Interviewer: The target, a bacterial DUF1844 domain-containing protein, has a single tryptophan, set in a helical site among small, hydrophobic and charged residues. Its sequence is: MEHPRIEFDAIRIQTARMMEIYALLKGELEKNAGLGLTDQTRAQLDRAIATIHANMRQLQELLAAFREENSPEAEEARELTEILEAVLQWHNEEGE

The starting nanobody, numbered sequentially rather than by an antibody scheme, is: QVQLQESGGGLVQAGGSLRLSCAGSGRTDSTLLVAWFRQAPGKEREFVSSIGWSTGHAVYRDSVKGRFTIARDNAANAVYLQMNSLKPEDTAVYYCAALDKDTGYLYWGQGTQVTVSS

Co-folded model of the target and the binder:
């Protein structure tokens, strides 16, 4: 178990990258809402967003494994999970 | 490294308002978002709100939505949390944190106490 920190660091970096990509894709969709995206282009953006959303949910599960440890990684995992869940709620509350 | 300092906390009666500030020094070019967390005595630190540094997208914990507003001022290198309609349940030390997009690390401020009396 000498690798938990290395494994956690990789998951942390991937989580930040997925959240960044998600924010960029959502922003692009919003900027172009009035610009007449083709149906094909809109469908491609929606599929990419759905893929990133699914990846973020998988990262939540990986982070959960670290939350059970009595370690600095457990506290970091919990905090990052809360941010990730908040970003996922943004997806669900777009229309509000 | 980015360094953060919270201010604006204090004692307020229920129904009152406070405005918290999170002032940053150092780098901001790798900051993905700034978040507010809070921690009441004997409880775990919990998410309150976040704002995307470049995007401006704001997210709120359900229990504060409609009462709290997060805003950024990139020229001042600062983030603000306007807290209205405060309840005793909002009593906590409030922390701001910057999430680094390249490493995924959170960089924390020192915290500011908010106390809401009934």
């Amino acid at each position: 178990m000498e690798h938990p920190r290395i494994e956690f660091d990789a998951i942390r970096i991937q989580t930040a990258r997925m959240m960044e990509i998600y924010a960029l894709l959502k922003g692009e969709l919003e900027k172009n809402a009035g610009l007449g995206l083709t149906d094909q282009t809109r469908a491609q953006l929606d599929r990419a967003i759905a893929t990133i959303h699914a990846n973020m949910r998988q990262l939540q599960e990986l982070l959960a494994a670290f939350r059970e440890e009595n370690s600095p990684e457990a506290e970091e995992a919990r905090e990052l999970t809360e941010i990730l869940e908040a970003v996922l709620q943004w997806h669900n509350e777009e229309g509000e | 490294q980015v360094q953060l300092q919270e201010s604006g906390g204090g004692l307020v009666q229920a129904g009152g308002s406070l405005r918290l500030s999170c002032a940053g020094s150092g780098r901001t070019d790798s900051t993905l978002l700034v978040a507010w967390f809070r921690q009441a005595p004997g409880k775990e630190r919990e998410f309150v709100s976040s704002i995307g540094w470049s995007t401006g997208h704001a997210v709120y914990r359900d229990s504060v939505k409609g009462r709290f507003t997060i805003a950024r001022d990139n020229a001042a290198n600062a983030v603000y949390l306007q807290m209205n309609s405060l309840k005793p349940e909002d009593t906590a030390v409030y922390y701001c944190a910057a999430l680094d997009k390249d490493t995924g690390y959170l960089y924390w401020g020192q915290g500011t106490q908010v106390t809401v009396s009934s």

Designer: All structures and effects here are computed, and none is confirmed by experiment. That tryptophan is Trp90, which meets the binder's CDR2. The binder's framework lies along the target from Arg78 to Ala86, and CDR3 reaches Arg12 and Glu20. Each round modifies the best design so far, and only gains carry forward.

Interviewer: What happens with L33R, G104D and Y105R?

Designer: A large predicted loss, with no reliable pose. The binder's Leu33 originally rests on target Ile83, and Gly104 sits near Arg12 and Ala16. Charges in such places may be costly, but the mutations cannot be separated.

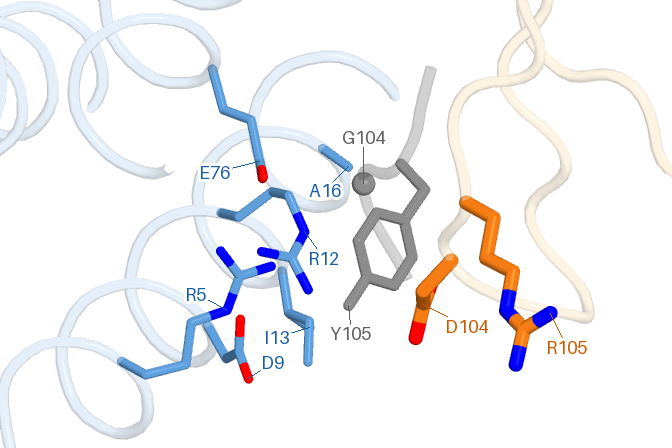
Y105R and G104D overlaid on the earlier pose near Arg5, Arg12 and Ala16, with old side chains gray, new ones orange and target residues blue. These views use one predicted model apiece and draw its polar contacts as dashes; the description keeps to bonds found in a majority of the models.

Interviewer: And T55N, in CDR2?

Designer: It is predicted to improve binding, and it stays. Threonine grazes target Ala23, while asparagine grazes both Ala23 and Trp90. Such light contacts do little to explain the gain.

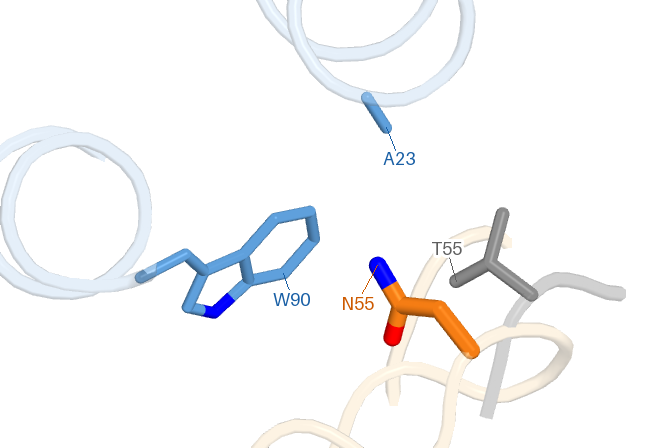
T55N beside target Ala23 and Trp90.

Interviewer: What about G52R, H57Y and T103D?

Designer: The calculation strongly disfavors them. Yet Arg52 packs against target Ala23 and Trp90, which glycine hardly reaches. Tyr57 keeps the histidine's Trp90 contact and adds a hydrogen bond to Glu30, and Asp103 retains the backbone bond to Arg12. The contacts leave this loss unexplained.

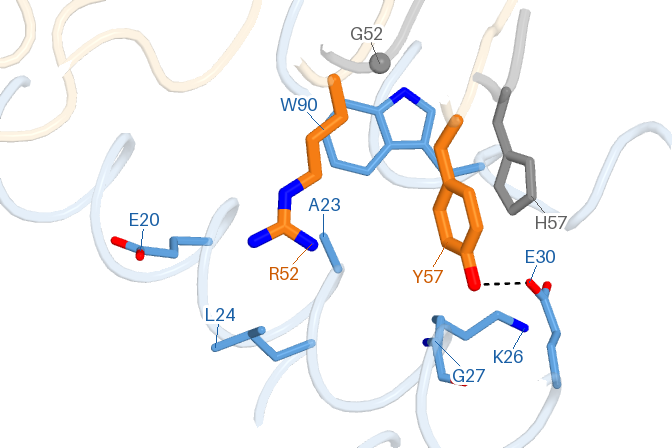
H57Y and G52R near target Ala23, Glu30 and Trp90.

Interviewer: Next come N55M, D102P and G104F.

Designer: They bring a large predicted loss and an uncertain pose. Replacing the binder's Asp102 removes a negative charge near target Glu20, but proline restricts the backbone, as does losing glycine. CDR3 may be distorted, though Met55 could also contribute.

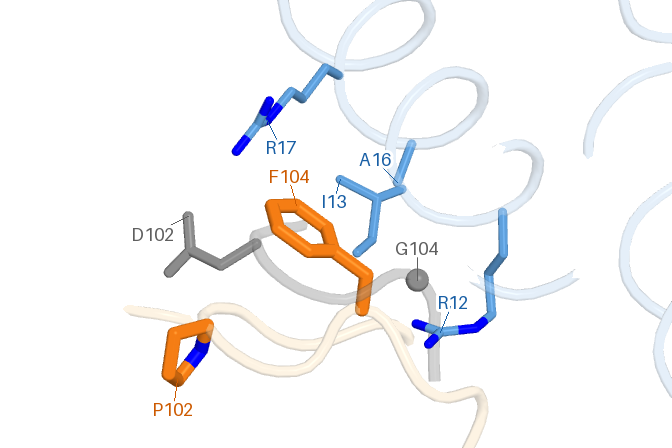
G104F and D102P near target Arg12, Ala16 and Arg17.

Interviewer: How do L32F and V59S fare?

Designer: The pair gives a predicted gain and is kept. In CDR1, Phe32 preserves leucine's contacts with target Met19 and Glu20, and its larger ring also reaches Ala23 and Trp90. In CDR2, Ser59 gives up valine's packing on Gln89 but hydrogen-bonds to Trp90 and the Ala86 backbone. Either could be responsible.

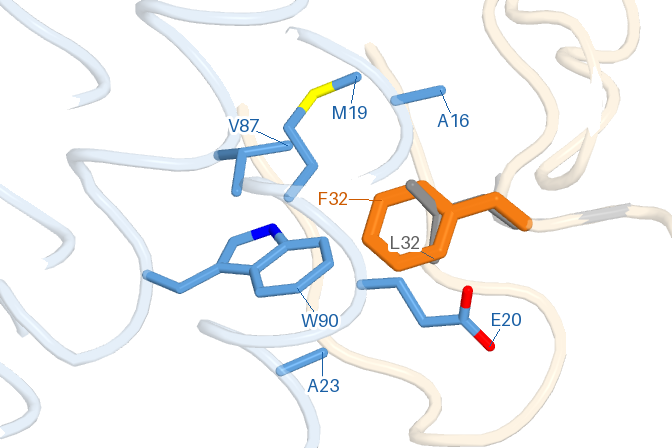
L32F among target Met19, Glu20, Ala23 and Trp90.

Interviewer: What of N55R, L99M and G104H?

Designer: They are predicted to impair binding severely, and no dependable pose emerges. Beforehand, the binder's Asn55 lies against target Trp90 and Leu99 against Met19. Position 104 gains bulk again, a possible cause.

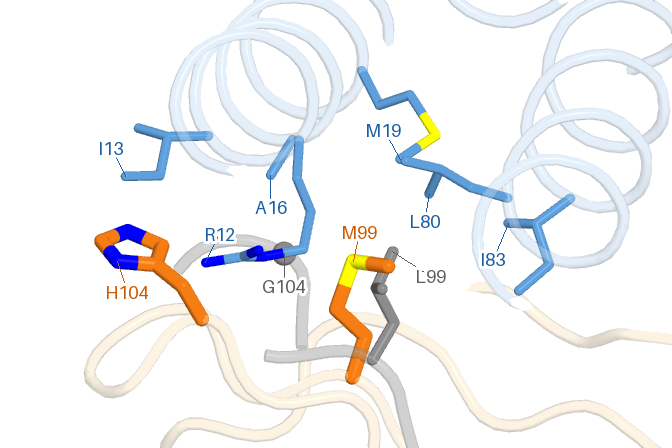
G104H and L99M overlaid on the earlier pose near target Arg12, Ala16 and Met19.

Interviewer: And S59Y, K101N and G104I?

Designer: A large predicted loss, without a trustworthy pose. Tyrosine is probably too long to copy serine's hydrogen bonds, and neutral asparagine cannot replace the salt bridge from the binder's Lys101 to target Glu20. Gly104 is gone too, so the blame is unclear.

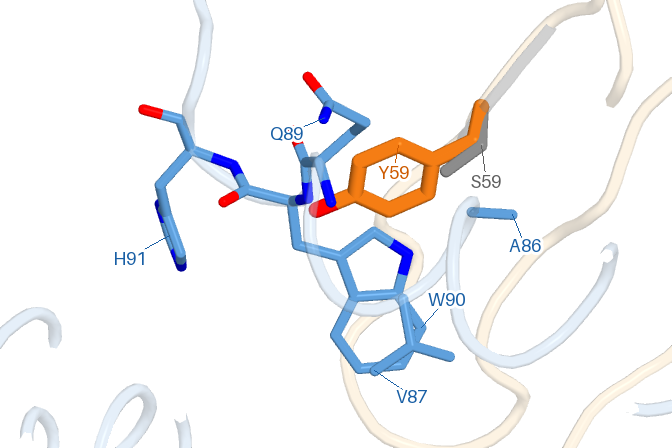
S59Y overlaid on the earlier pose near target Ala86, Gln89 and Trp90.

Interviewer: What do G52D and A58G do?

Designer: They are heavily disfavored by the calculation, which cannot place the binder confidently. Both original residues just brush target Trp90. A carboxylate may sit poorly by that ring, or the new glycine may loosen CDR2.

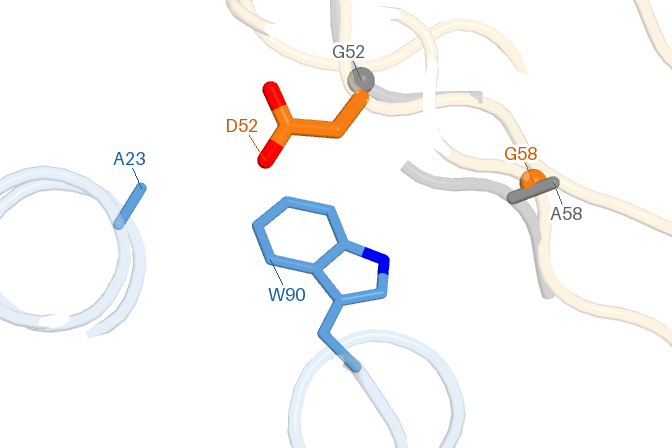
A58G and G52D overlaid on the earlier pose near target Ala23 and Trp90.

Interviewer: Then S59V, Y105I and L106F?

Designer: Predicted binding falls sharply. Restoring valine keeps contact with target Ala86 but removes serine's hydrogen bonds, and the binder's His57 loses one to Glu30. Ile105 still meets Arg12, and Phe106 spreads from Ile83 to Glu79 and Leu80. The added packing may not repay the lost polar contacts.

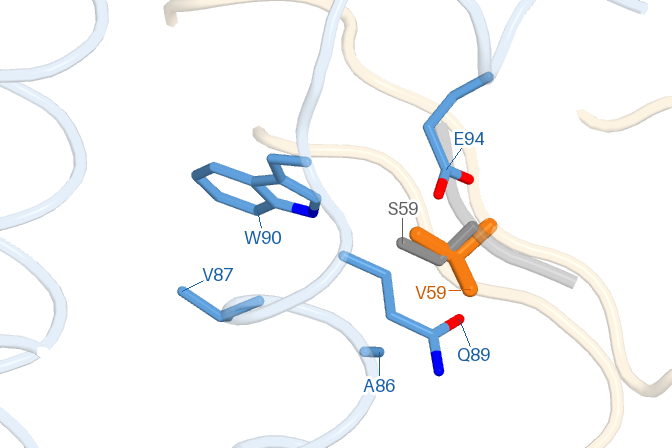
S59V near target Ala86, Gln89 and Trp90.

Interviewer: How about G52H, K101R and Y105R?

Designer: The calculation favors them, and all three carry forward. His52 settles against target Ala23 and Trp90, while Phe32 trades those partners for Ala16, and Asn55 hydrogen-bonds to the Ala23 backbone. Arg101 maintains the Glu20 salt bridge. Arg105 packs against Arg12 as tyrosine does, despite their like charges. His52 may fill space that glycine leaves, but arginine makes similar contacts there in a losing round, so filling it is no guarantee.

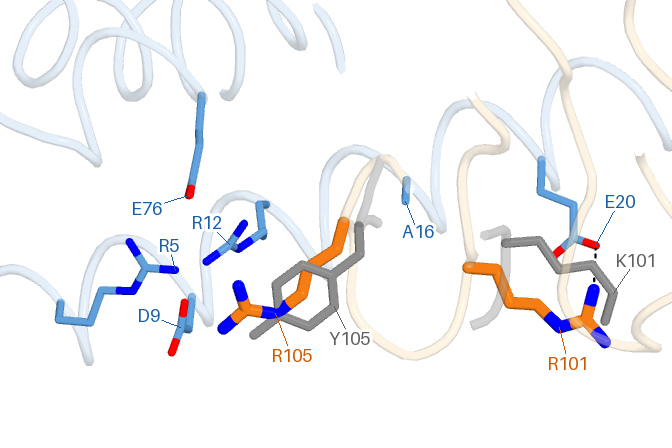
K101R and Y105R near target Arg5, Arg12 and Glu20.

Interviewer: What does F32K do alone?

Designer: It causes a large predicted loss. Phenylalanine covers target Ala16, Met19 and Glu20, whereas lysine only skims Glu20. The pose shifts, pulling the binder's Leu33 off Ile83 and His52 off Trp90, although His52 gains a hydrogen bond to Glu20. This patch apparently needs hydrophobic cover more than an opposite charge.

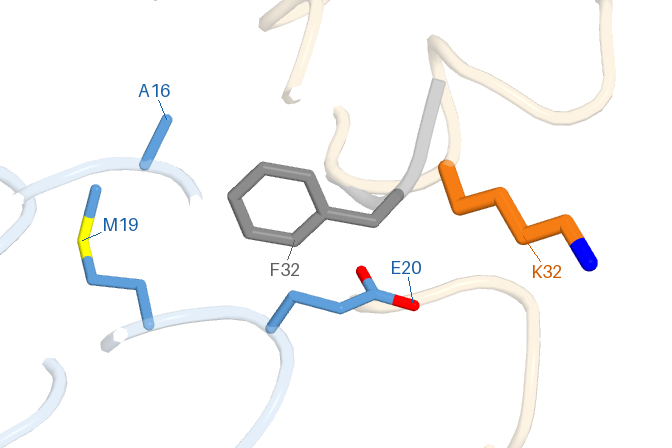
F32K beside target Ala16, Met19 and Glu20.

Interviewer: And T31I, W53Y and A58K?

Designer: They are predicted to improve binding and are retained. None of these positions touches the target consistently, before or after. Elsewhere, the binder's Ala35 gains packing on target Ile83, Phe37 on Glu82, and Ser54 on Leu24. The effect may be indirect, through loop shape.

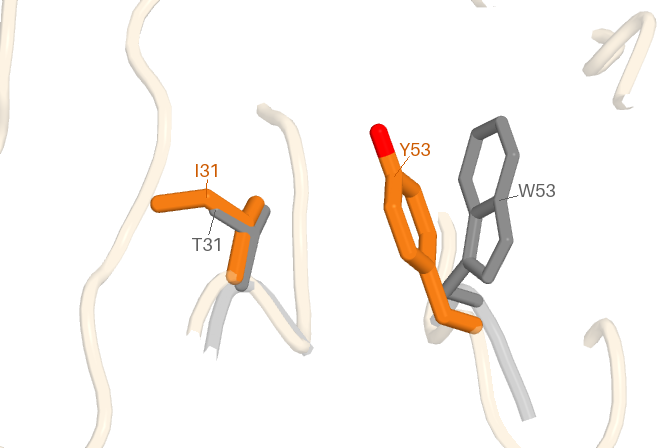
T31I and W53Y, with no target residue close enough to draw.

Interviewer: What about D100G, in CDR3?

Designer: The prediction is essentially unchanged, so Asp100 stays. Either residue only grazes target Ala16, suggesting this side chain adds little.

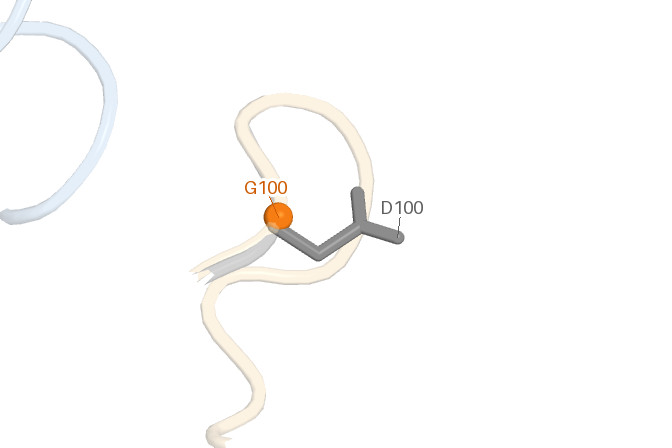
D100G, with no target residue close enough to draw.

Interviewer: And D100Y, R105K and L106I?

Designer: That is a predicted loss. Tyr100 still only brushes target Ala16, and Lys105 stays against Arg12. Ile106 keeps Glu79 but swaps Ile83 for Leu80. The binder's Ala35 and Phe47 also leave Ile83, while Leu99 moves onto it. Poorer coverage of Ile83 is a plausible cause.

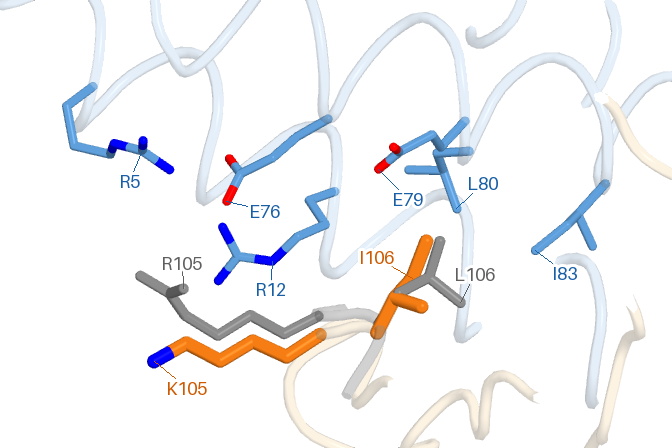
L106I and R105K near target Arg12, Glu79, Leu80 and Ile83.

Interviewer: What comes of N55E, R101Y and G104R?

Designer: They are strongly disfavored by the calculation. Glu55 abandons target Ala23 and its backbone hydrogen bond for Gly27. Tyr101 touches Glu20 but cannot form the salt bridge. Arg104 gains packing on Ile13 and Ala16 and a backbone bond to Arg12, but approaches the positive Arg17. Any of the three could hurt.

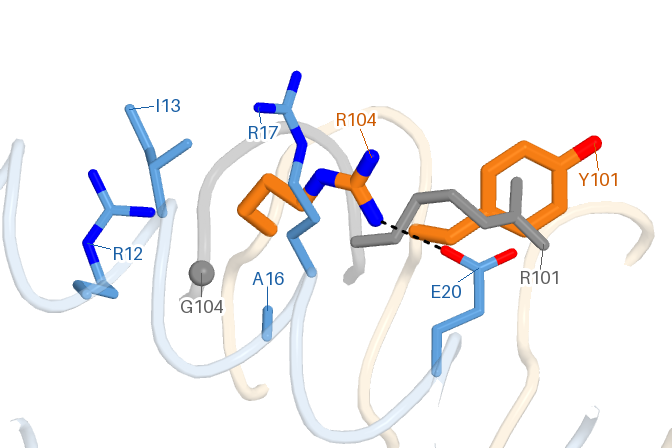
G104R and R101Y near target Ile13, Ala16, Arg17 and Glu20.

Interviewer: And L99I with G104T?

Designer: The pair is predicted to impair binding greatly. Leucine packs against target Ala16 and Leu80, while isoleucine, branched nearer the backbone, makes only glancing contacts. Thr104 hydrogen-bonds to Arg12 and meets Ile13 and Ala16, but the binder's Phe47 loses Ile83 and Leu106 loses Glu79. A side chain at 104 may disturb the surrounding fit.

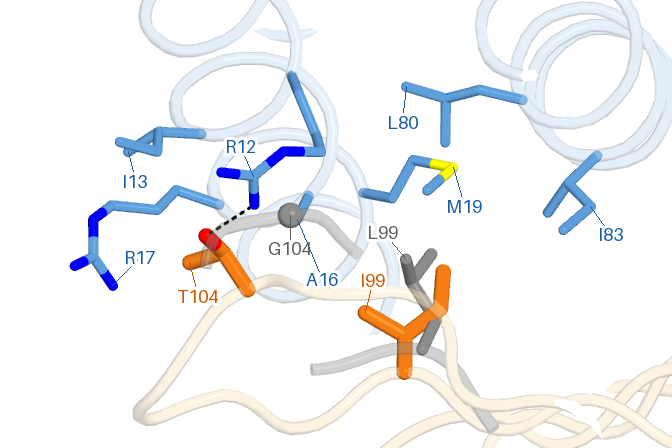
G104T and L99I near target Arg12, Ile13, Ala16 and Leu80.

Interviewer: Which design is best overall?

Designer: The one combining T31I, L32F, G52H, W53Y, T55N, A58K, V59S, K101R and Y105R. It has a confident modelled interface and a large predicted gain over the start. Its sequence is: QVQLQESGGGLVQAGGSLRLSCAGSGRTDSIFLVAWFRQAPGKEREFVSSIHYSNGHKSYRDSVKGRFTIARDNAANAVYLQMNSLKPEDTAVYYCAALDRDTGRLYWGQGTQVTVSS

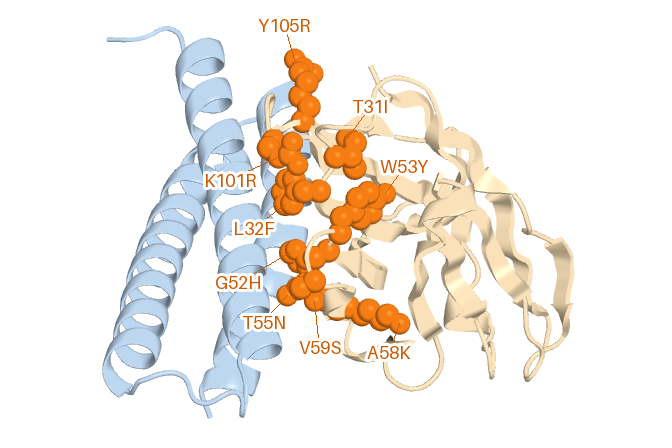
The final complex, with the target pale blue, the binder pale orange and mutated side chains as orange spheres.

Interviewer: So what does this target want from a binder?

Designer: The predictions favor hydrophobic cover on two patches. The binder's Phe32 and Leu99 cover the area around target Ala16 and Met19, while Leu33, Ala35, Phe37, Phe47 and Leu106 surround Ile83. Near target Ala23 and Trp90, they favor designs with moderately sized polar residues, such as His52, Asn55 and His57. Salt bridges complete the interface, joining the binder's Arg101 to target Glu20, Glu44 to Arg78, Arg45 to Glu79, and Lys65 to Glu93.

They disfavor lysine at binder position 32 and designs lacking a positive charge at 101. Every round replacing Gly104 is also a large predicted loss, so keeping it is prudent, although it never changes alone. Above all, the predictions suggest avoiding new contacts that come at the expense of the existing hydrophobic fit.